# Minibinder edits against Sulfuracidifex metallicus Rpo8

The site on Rpo8, a subunit of the DNA-directed RNA polymerase of Sulfuracidifex metallicus, posed a mixed chemical problem. Its strands and loops presented aromatic and aliphatic side chains alongside charged groups and backbone atoms able to form hydrogen bonds. A binder had to cover the greasy parts without stranding the polar ones.

Target sequence: MLNTIDGLNEQCEITSINKGTLKGILLVEMHCEKREIIFDIVNDINTFTEKEKVNVVLSKIRPEFGPEDFCGHGYIVTQKKNESGLVTIISIFGLLVKIIDKDDNNLIKDTNLNIMDHIYFCVKKAK

Starting design, a 64-residue helical minibinder: MDEEDELIIRVIAMQIQFKSPKFDYKKIKEENPNFKKFKSVEALEKFFKDMFEEILELLKKLES

Backbone model:
Amino acid sequence: MLNTIDGLNEQCEITSINKGTLKGILLVEMHCEKREIIFDIVNDINTFTEKEKVNVVLSKIRPEFGPEDFCGHGYIVTQKKNESGLVTIISIFGLLVKIIDKDDNNLIKDTNLNIMDHIYFCVKKAK
Amino acid sequence: MDEEDELIIRVIAMQIQFKSPKFDYKKIKEENPNFKKFKSVEALEKFFKDMFEEILELLKKLES
């Protein structure tokens, strides 16, 4: 059996940025090849815009990142199925990352990740 | 996922992470590049405490 890739590295496009429920927090929604990703970002530190192409990384090891990138270190809280699909939830101290798998994809099974793993979630500018 | 479930997940997740024996706002600021942009450790601490209180207030409203 080949090593599964530890984590995720996938190109995505930001499709919307909206105010979230919590004060000073934006919801950034991205469409990727195998999934949708919606994450919380503090409004004051956001560098992203709609239609921007980005590279999303999930990694147990701290990745390289630049000053305009988003990177947080949190843990995988749970995975649950709902009407939108199979949803994996990561918490960065209460700021959530929701990863919604399309079709029969399963982030946890496909990436050698587990519930309660500590993980870096990064959204990196293209180039 | 509905609003109440999401808020409950936030509370539980925050309790787990903030109760860690090695929890340290300075370390969190250093380990999380976007938190590094907060003006100070005190500003980061206030942000999380205010957020946690807001989540509890929203949950209280949903119970009524």

All structures and outcomes below were predicted by a model, and none was measured in an experiment. Every edit was on the binder, and each mutant was made from the running best and compared with it.

## K19R, F48L and M51L

With K19R, F48L and M51L, the binder was predicted to bind better, and this mutant became the running best. Binder position 19 had no lasting contact as lysine or arginine. In helix 4, L48 still lay against target F93, while L51 kept target L22 but gave up the methionine's contacts with target G94 and L95. Binder F18 also left target F93. The contacts did not explain the gain, and no single edit could take the credit.

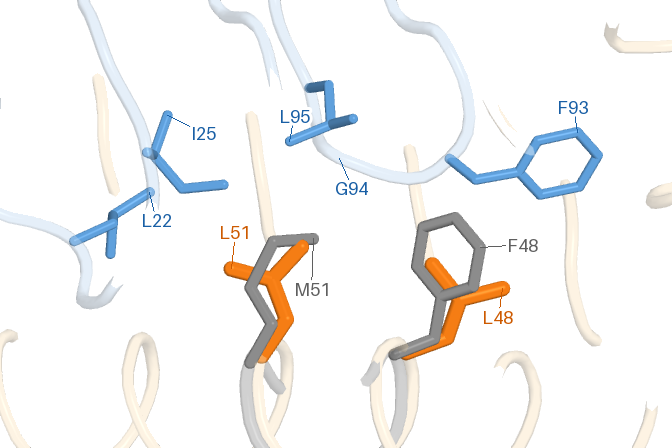
M51L and F48L near target L22, F93, G94 and L95, with old side chains in gray, new ones in orange and target residues in blue. Dashes in these pictures mark polar contacts in a single prediction; the text counts only contacts that most of the models share.

## Q17F, F35Y and L51P

The predicted effect of Q17F, F35Y and L51P was strongly negative. The mutant could not be placed reliably on the target. Binder Q17 had hydrogen-bonded to target S91 and the backbone of target F93, which a phenylalanine side chain cannot do. Y35 added a hydroxyl where binder F35 had met target I92, F93 and L95, and proline risked kinking helix 4. Any of these could have contributed.

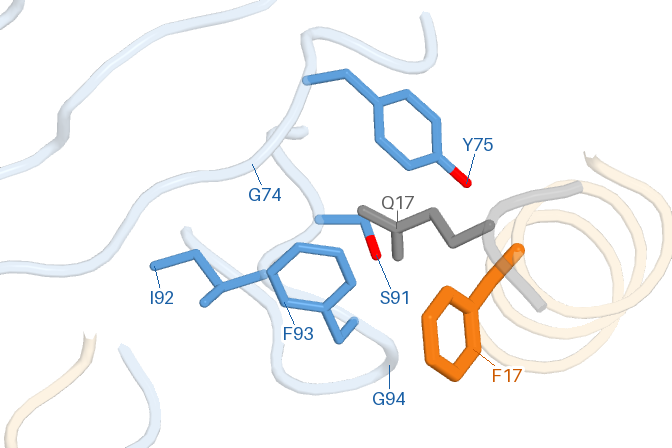
Q17F beside target Y75, S91 and F93.

## E54M

E54M left the modelled interface about as good as before and was not kept. Like the glutamate, binder M54 rested against target L22 and K23, but the hydrogen bond to the target K23 backbone disappeared, as did the contact between binder L51 and target L22. That bond was apparently dispensable, or the greasier side chain made up for it.

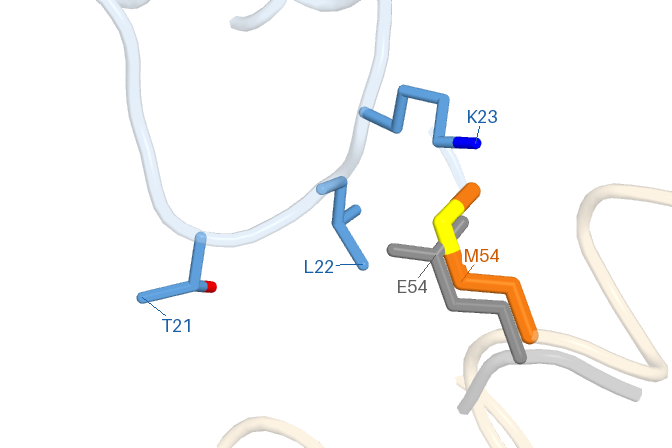
E54M beside target T21, L22 and K23.

## I16R

The modelled interface improved with I16R, which was carried into the running best. In helix 1, the isoleucine had rested on target Y75 alone, whereas arginine also reached target M116. Binder F18 returned to target F93. Arginine's long chain and flat, positively charged tip suit an aromatic neighbour, which may explain the gain.

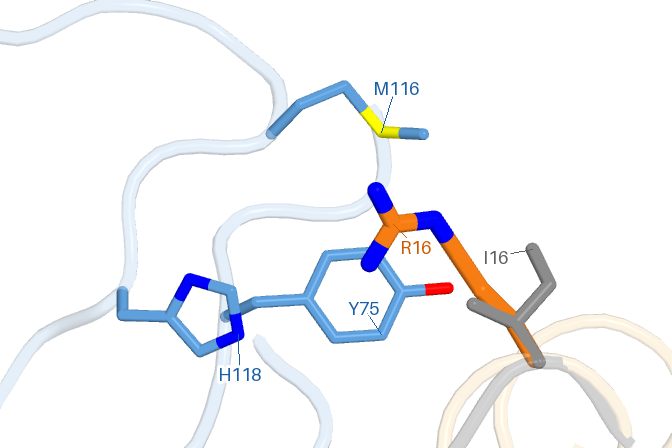
I16R near target Y75, M116 and H118.

## Q17E, P33N and N34L

The mutant carrying Q17E, P33N and N34L was predicted to bind worse. Binder E17 still touched target F93 but lost target Y75 and the hydrogen bonds to target S91 and F93. A carboxylate cannot donate hydrogen bonds as an amide does, making this a plausible cause. In helix 3, N33 added hydrogen bonds to the target C71 backbone and L34 reached target I92, but binder F35 lost that same isoleucine. Binder F18 and L48 also came away from target F93.

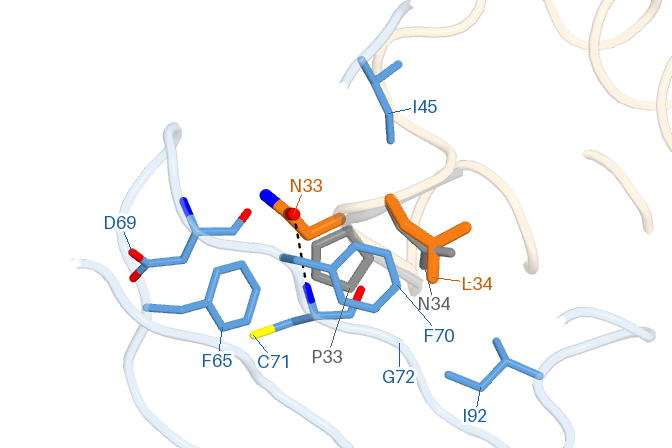
N34L and P33N near target F65, F70, C71 and I92.

## M14Q

On its own, M14Q had a negative predicted effect. The glutamine kept the methionine's contacts with target F93 and G94 and even added a hydrogen bond to the target F93 backbone. Elsewhere, binder N32 lost target G72 and binder F47 lost target I25, while binder L51 gained target G94. The new bond probably did not repay the cost of moving a polar amide out of water and into a greasy spot in helix 1.

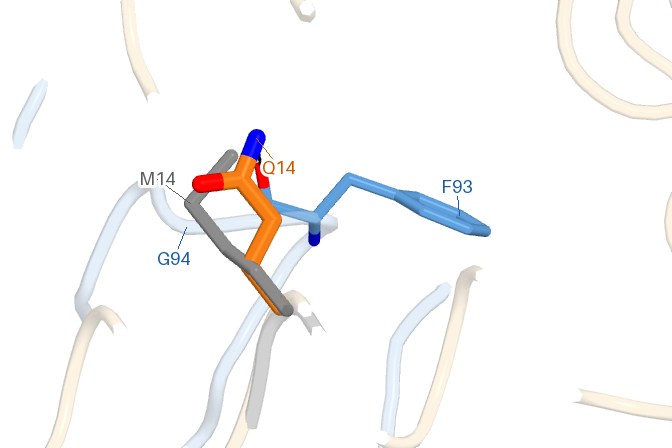
M14Q against target F93 and G94.

## N34E, F35E and E54I

The modelled interface deteriorated sharply with N34E, F35E and E54I. Binder F35 had nestled among target I92, F93 and L95, and glutamate only grazed the first two. Swapping a ring for a charge in this hydrophobic patch was the likeliest cause, though it was not tested alone. Binder E34 kept its backbone bond to target C71 and reached target I45, while binder I54 lost target K23 and scarcely met target L22. Binder Q17 also lost its bond to the target S91 backbone.

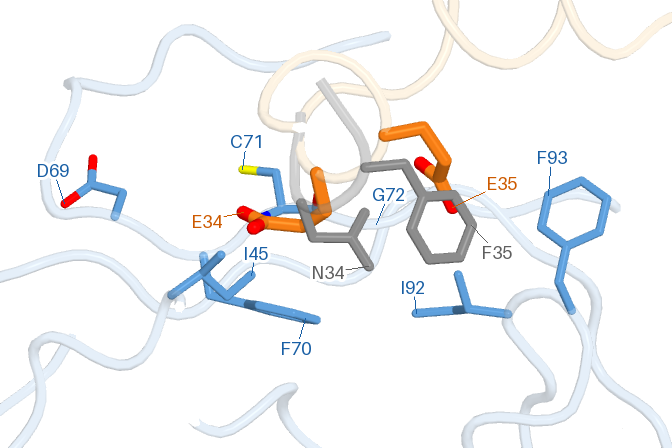
N34E and F35E near target F70, C71, I92 and F93.

## R10H, F23Y and N32H

With R10H, F23Y and N32H, the binder was predicted to bind far worse. No trustworthy arrangement of the complex emerged. Binder R10 had lain along target L22 and L96, formed a salt bridge with target D40 and bonded to the target G94 backbone. Histidine, shorter and mostly uncharged, was unlikely to do all that. The loop edits may also have mattered, since binder F23 had touched target F93 and binder N32 had bonded to the target H73 backbone.

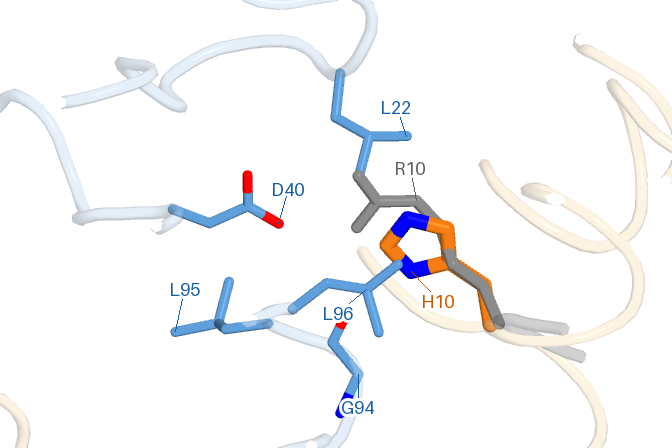
R10H among target L22, D40, G94 and L96.

## R16K, K37Q and I55V

R16K, K37Q and I55V had an essentially neutral predicted effect, so the running best stayed in place. Binder K16 covered target Y75 and M116 as arginine had, Q37 kept target I45, and V55 remained at the fringe of target L22. Each edit preserved the existing contacts, suggesting that lysine could supply the length and charge of arginine at binder position 16.

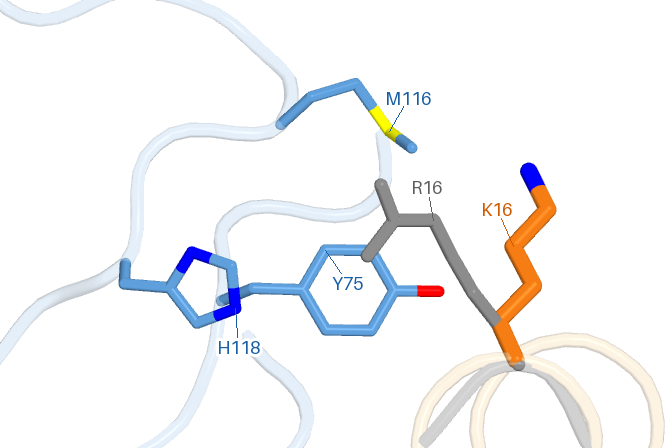
R16K near target Y75, M116 and H118.

## M1F, R16E and E30S

For M1F, R16E and E30S together, the predicted effect was negative. At the binder's N-terminus, F1 spread beyond target I89 to target K80 and V87, but binder I9 lost its hold on target I89. Binder position 30 only brushed target R62 either way. Binder E16 still met target Y75 and M116, so its reversed charge may have mattered more than its reach, although the displaced I9 was another candidate.

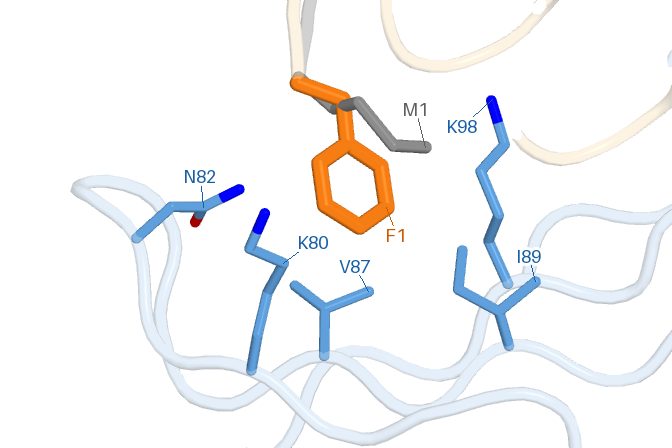
M1F near target K80, V87, I89 and K98.

## I9L, M14I and N34Q

The modelled interface deteriorated with I9L, M14I and N34Q. The contacts changed little and offered no clear reason. Binder L9 added target L96 to I89, and binder I14 retained target F93 and G94. Binder Q34 kept target F70 and the backbone bond to target C71, though it no longer nestled against that cysteine. Binder F18 left target F93, possibly because branched isoleucine filled the nearby space differently from flexible methionine.

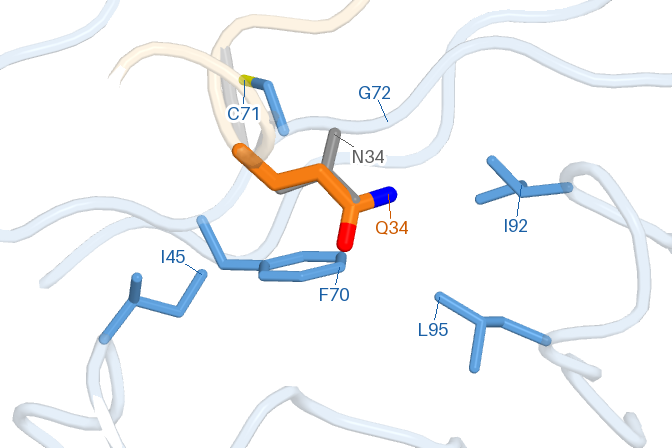
N34Q near target F70, C71 and I92.

## E6K, M14V and F47Y

E6K, M14V and F47Y gave a mutant predicted to bind much worse. Binder K6 lost the glutamate's salt bridge to target K98, a residue it would tend to repel, and hardly reached target L96. The shorter V14 kept target F93 but not G94. In helix 4, Y47 only skimmed target I25 and V42, where phenylalanine had sat closely, perhaps because its hydroxyl suited them poorly. Every edit weakened a contact, so the blame could not be assigned to one.

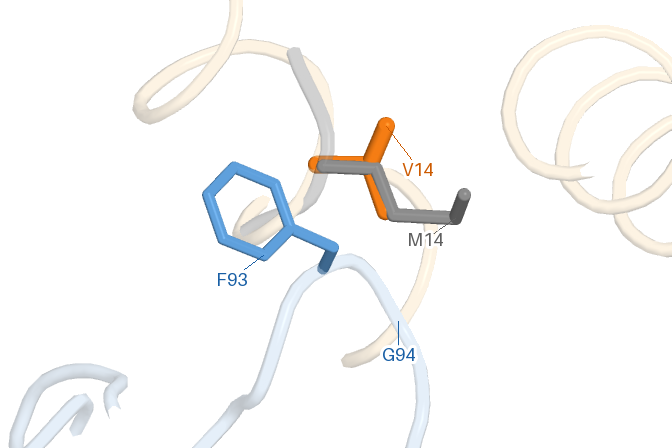
M14V beside target F93 and G94.

## D5E, E31K and N34L

The predicted effect of D5E, E31K and N34L was positive, and the mutant became the running best. The longer E5 formed a salt bridge with target K80, where aspartate had made no lasting contact. In helix 2, K31 gained a backbone hydrogen bond with target R62. Binder L34 kept target F70 and the backbone bond to target C71.

Nearby, binder P33 gained target Y120 and binder K37 bonded to the target D69 backbone. Binder F47 picked up target L95 as F35 lost it. The added polar contacts were a plausible source of the gain, but no edit was isolated, and N34L had also appeared in a mutant predicted to bind worse.

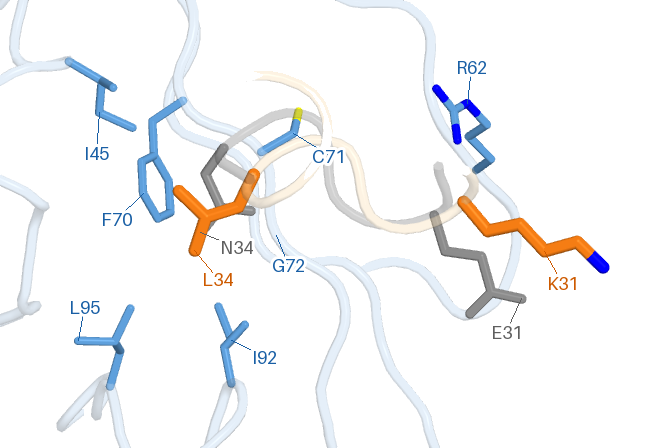
N34L and E31K near target R62, F70 and C71.

## I12E, M14Q and P33Y

The mutant with I12E, M14Q and P33Y was predicted to bind far worse. Its position on the target was too uncertain to yield contacts. Binder I12 had only grazed target Y75, whereas binder P33 had fitted against target F65, C71 and Y120, a space that may not have suited a bulky tyrosine. M14Q had already been unfavourable alone.

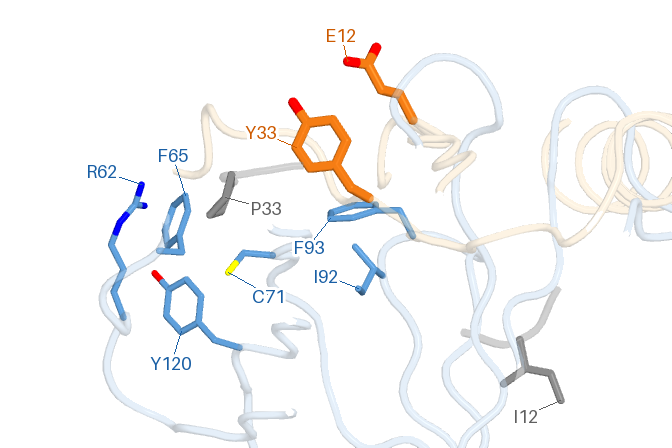
P33Y and I12E, laid onto the earlier design's pose, with target F65, C71, F93 and Y120.

## E3K, I12E and P33Y

With E3K, I12E and P33Y, the modelled interface deteriorated severely. Binder position 3 stayed clear of the target and position 12 stayed marginal. Binder Y33 gained target P67 and D69, plus hydrogen bonds to the backbone of target P67 and C71, but lost target Y120. Meanwhile, binder K37 lost its bonds to target P67 and D69, and binder K31 lost its bond to target R62. The tyrosine seemed to make contacts at its neighbours' expense.

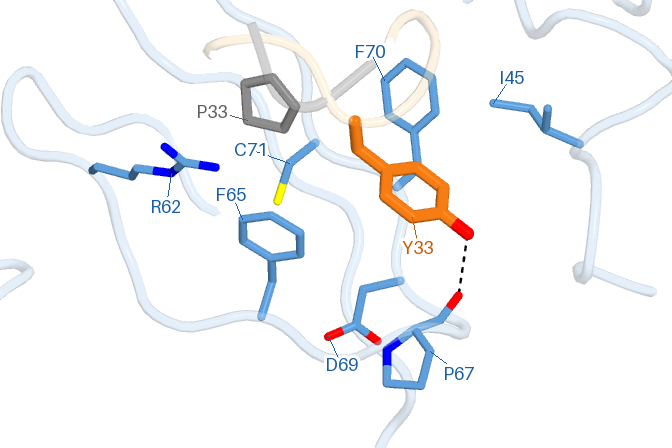
P33Y among target R62, F65, P67, D69 and C71.

## E3K, M14Q and P33Y

E3K, M14Q and P33Y had a strongly negative predicted effect. Binder K3 made no lasting contact, and Q14 again bonded to the target F93 backbone. Binder Y33 again traded target Y120 for P67, and the same bonds from binder K31 and K37 vanished. P33Y was common to all three of these large predicted losses, making it the leading suspect, although it was never tested alone.

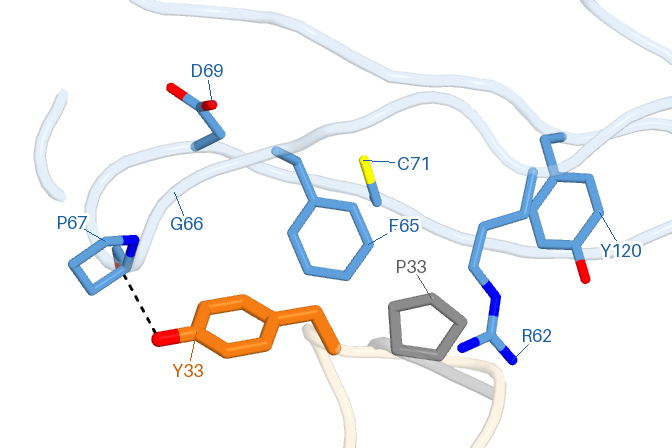
P33Y near target R62, F65, P67, C71 and Y120.

## R16M, F23V and K31Q

The binder was predicted to bind worse after R16M, F23V and K31Q. Binder M16 retained target Y75 and M116 but carried no positive charge. The small V23 no longer reached target F93, and binder Q31 only brushed target R62, without the backbone hydrogen bond. The lost charge, aromatic contact and bond were all plausible contributors.

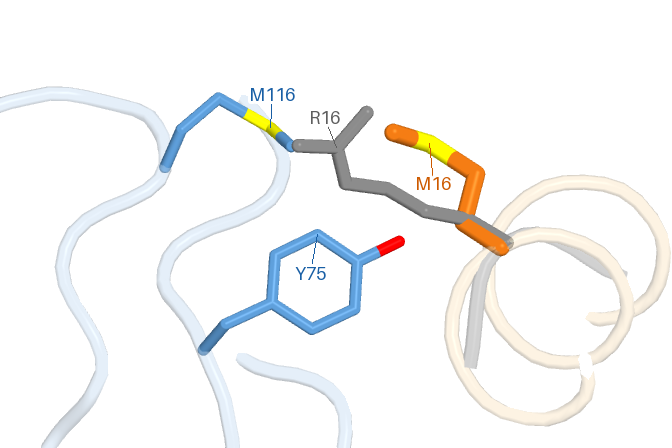
R16M against target Y75 and M116.

## The final design

The best design overall was the mutant that introduced D5E, E31K and N34L, on top of K19R, F48L, M51L and I16R. It was predicted to bind far better than the start, and its interface was modelled with confidence, although binder K36 sat close to the like-charged target R62.

Final sequence: MDEEEELIIRVIAMQRQFRSPKFDYKKIKEKNPLFKKFKSVEALEKFLKDLFEEILELLKKLES

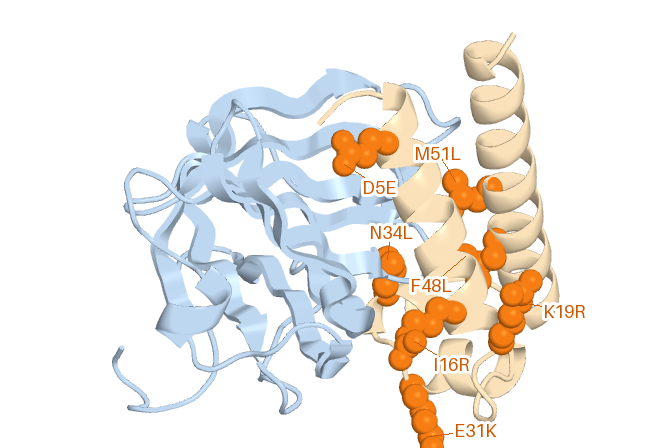
The whole final complex, with the target in pale blue, the binder in pale orange and side chains that differ from the start as orange spheres.

## What the predictions favor

The predictions favored a hydrophobic collar around target F93, formed by binder M14, F18, F23, I28 and F35, with F47 and L51 covering target V42, L95 and L22. Within this surface, they favored glutamine at binder position 17, bonding to target S91 and F93, and arginine at position 10, pairing with target D40.

Along helix 1, the favored pattern was glutamate at binder positions 5 and 6, facing target K80 and K98, and a long cationic side chain at position 16, over target Y75 and M116. Around helix 3, it was a compact proline at position 33, with backbone hydrogen bonds involving binder positions 31, 32, 34 and 37 left intact. Binder positions 34 and 54 appeared to accept either polar or hydrophobic side chains.

The clearest edit to avoid was glutamine at binder position 14. Evidence from combined edits also argued against tyrosine at 33, negative charge at 16, 17 or 35, positive charge at 6, a shorter side chain at 10 or 23, and proline within helix 4. Extra contacts did not guarantee a better prediction, especially when neighbouring residues lost theirs.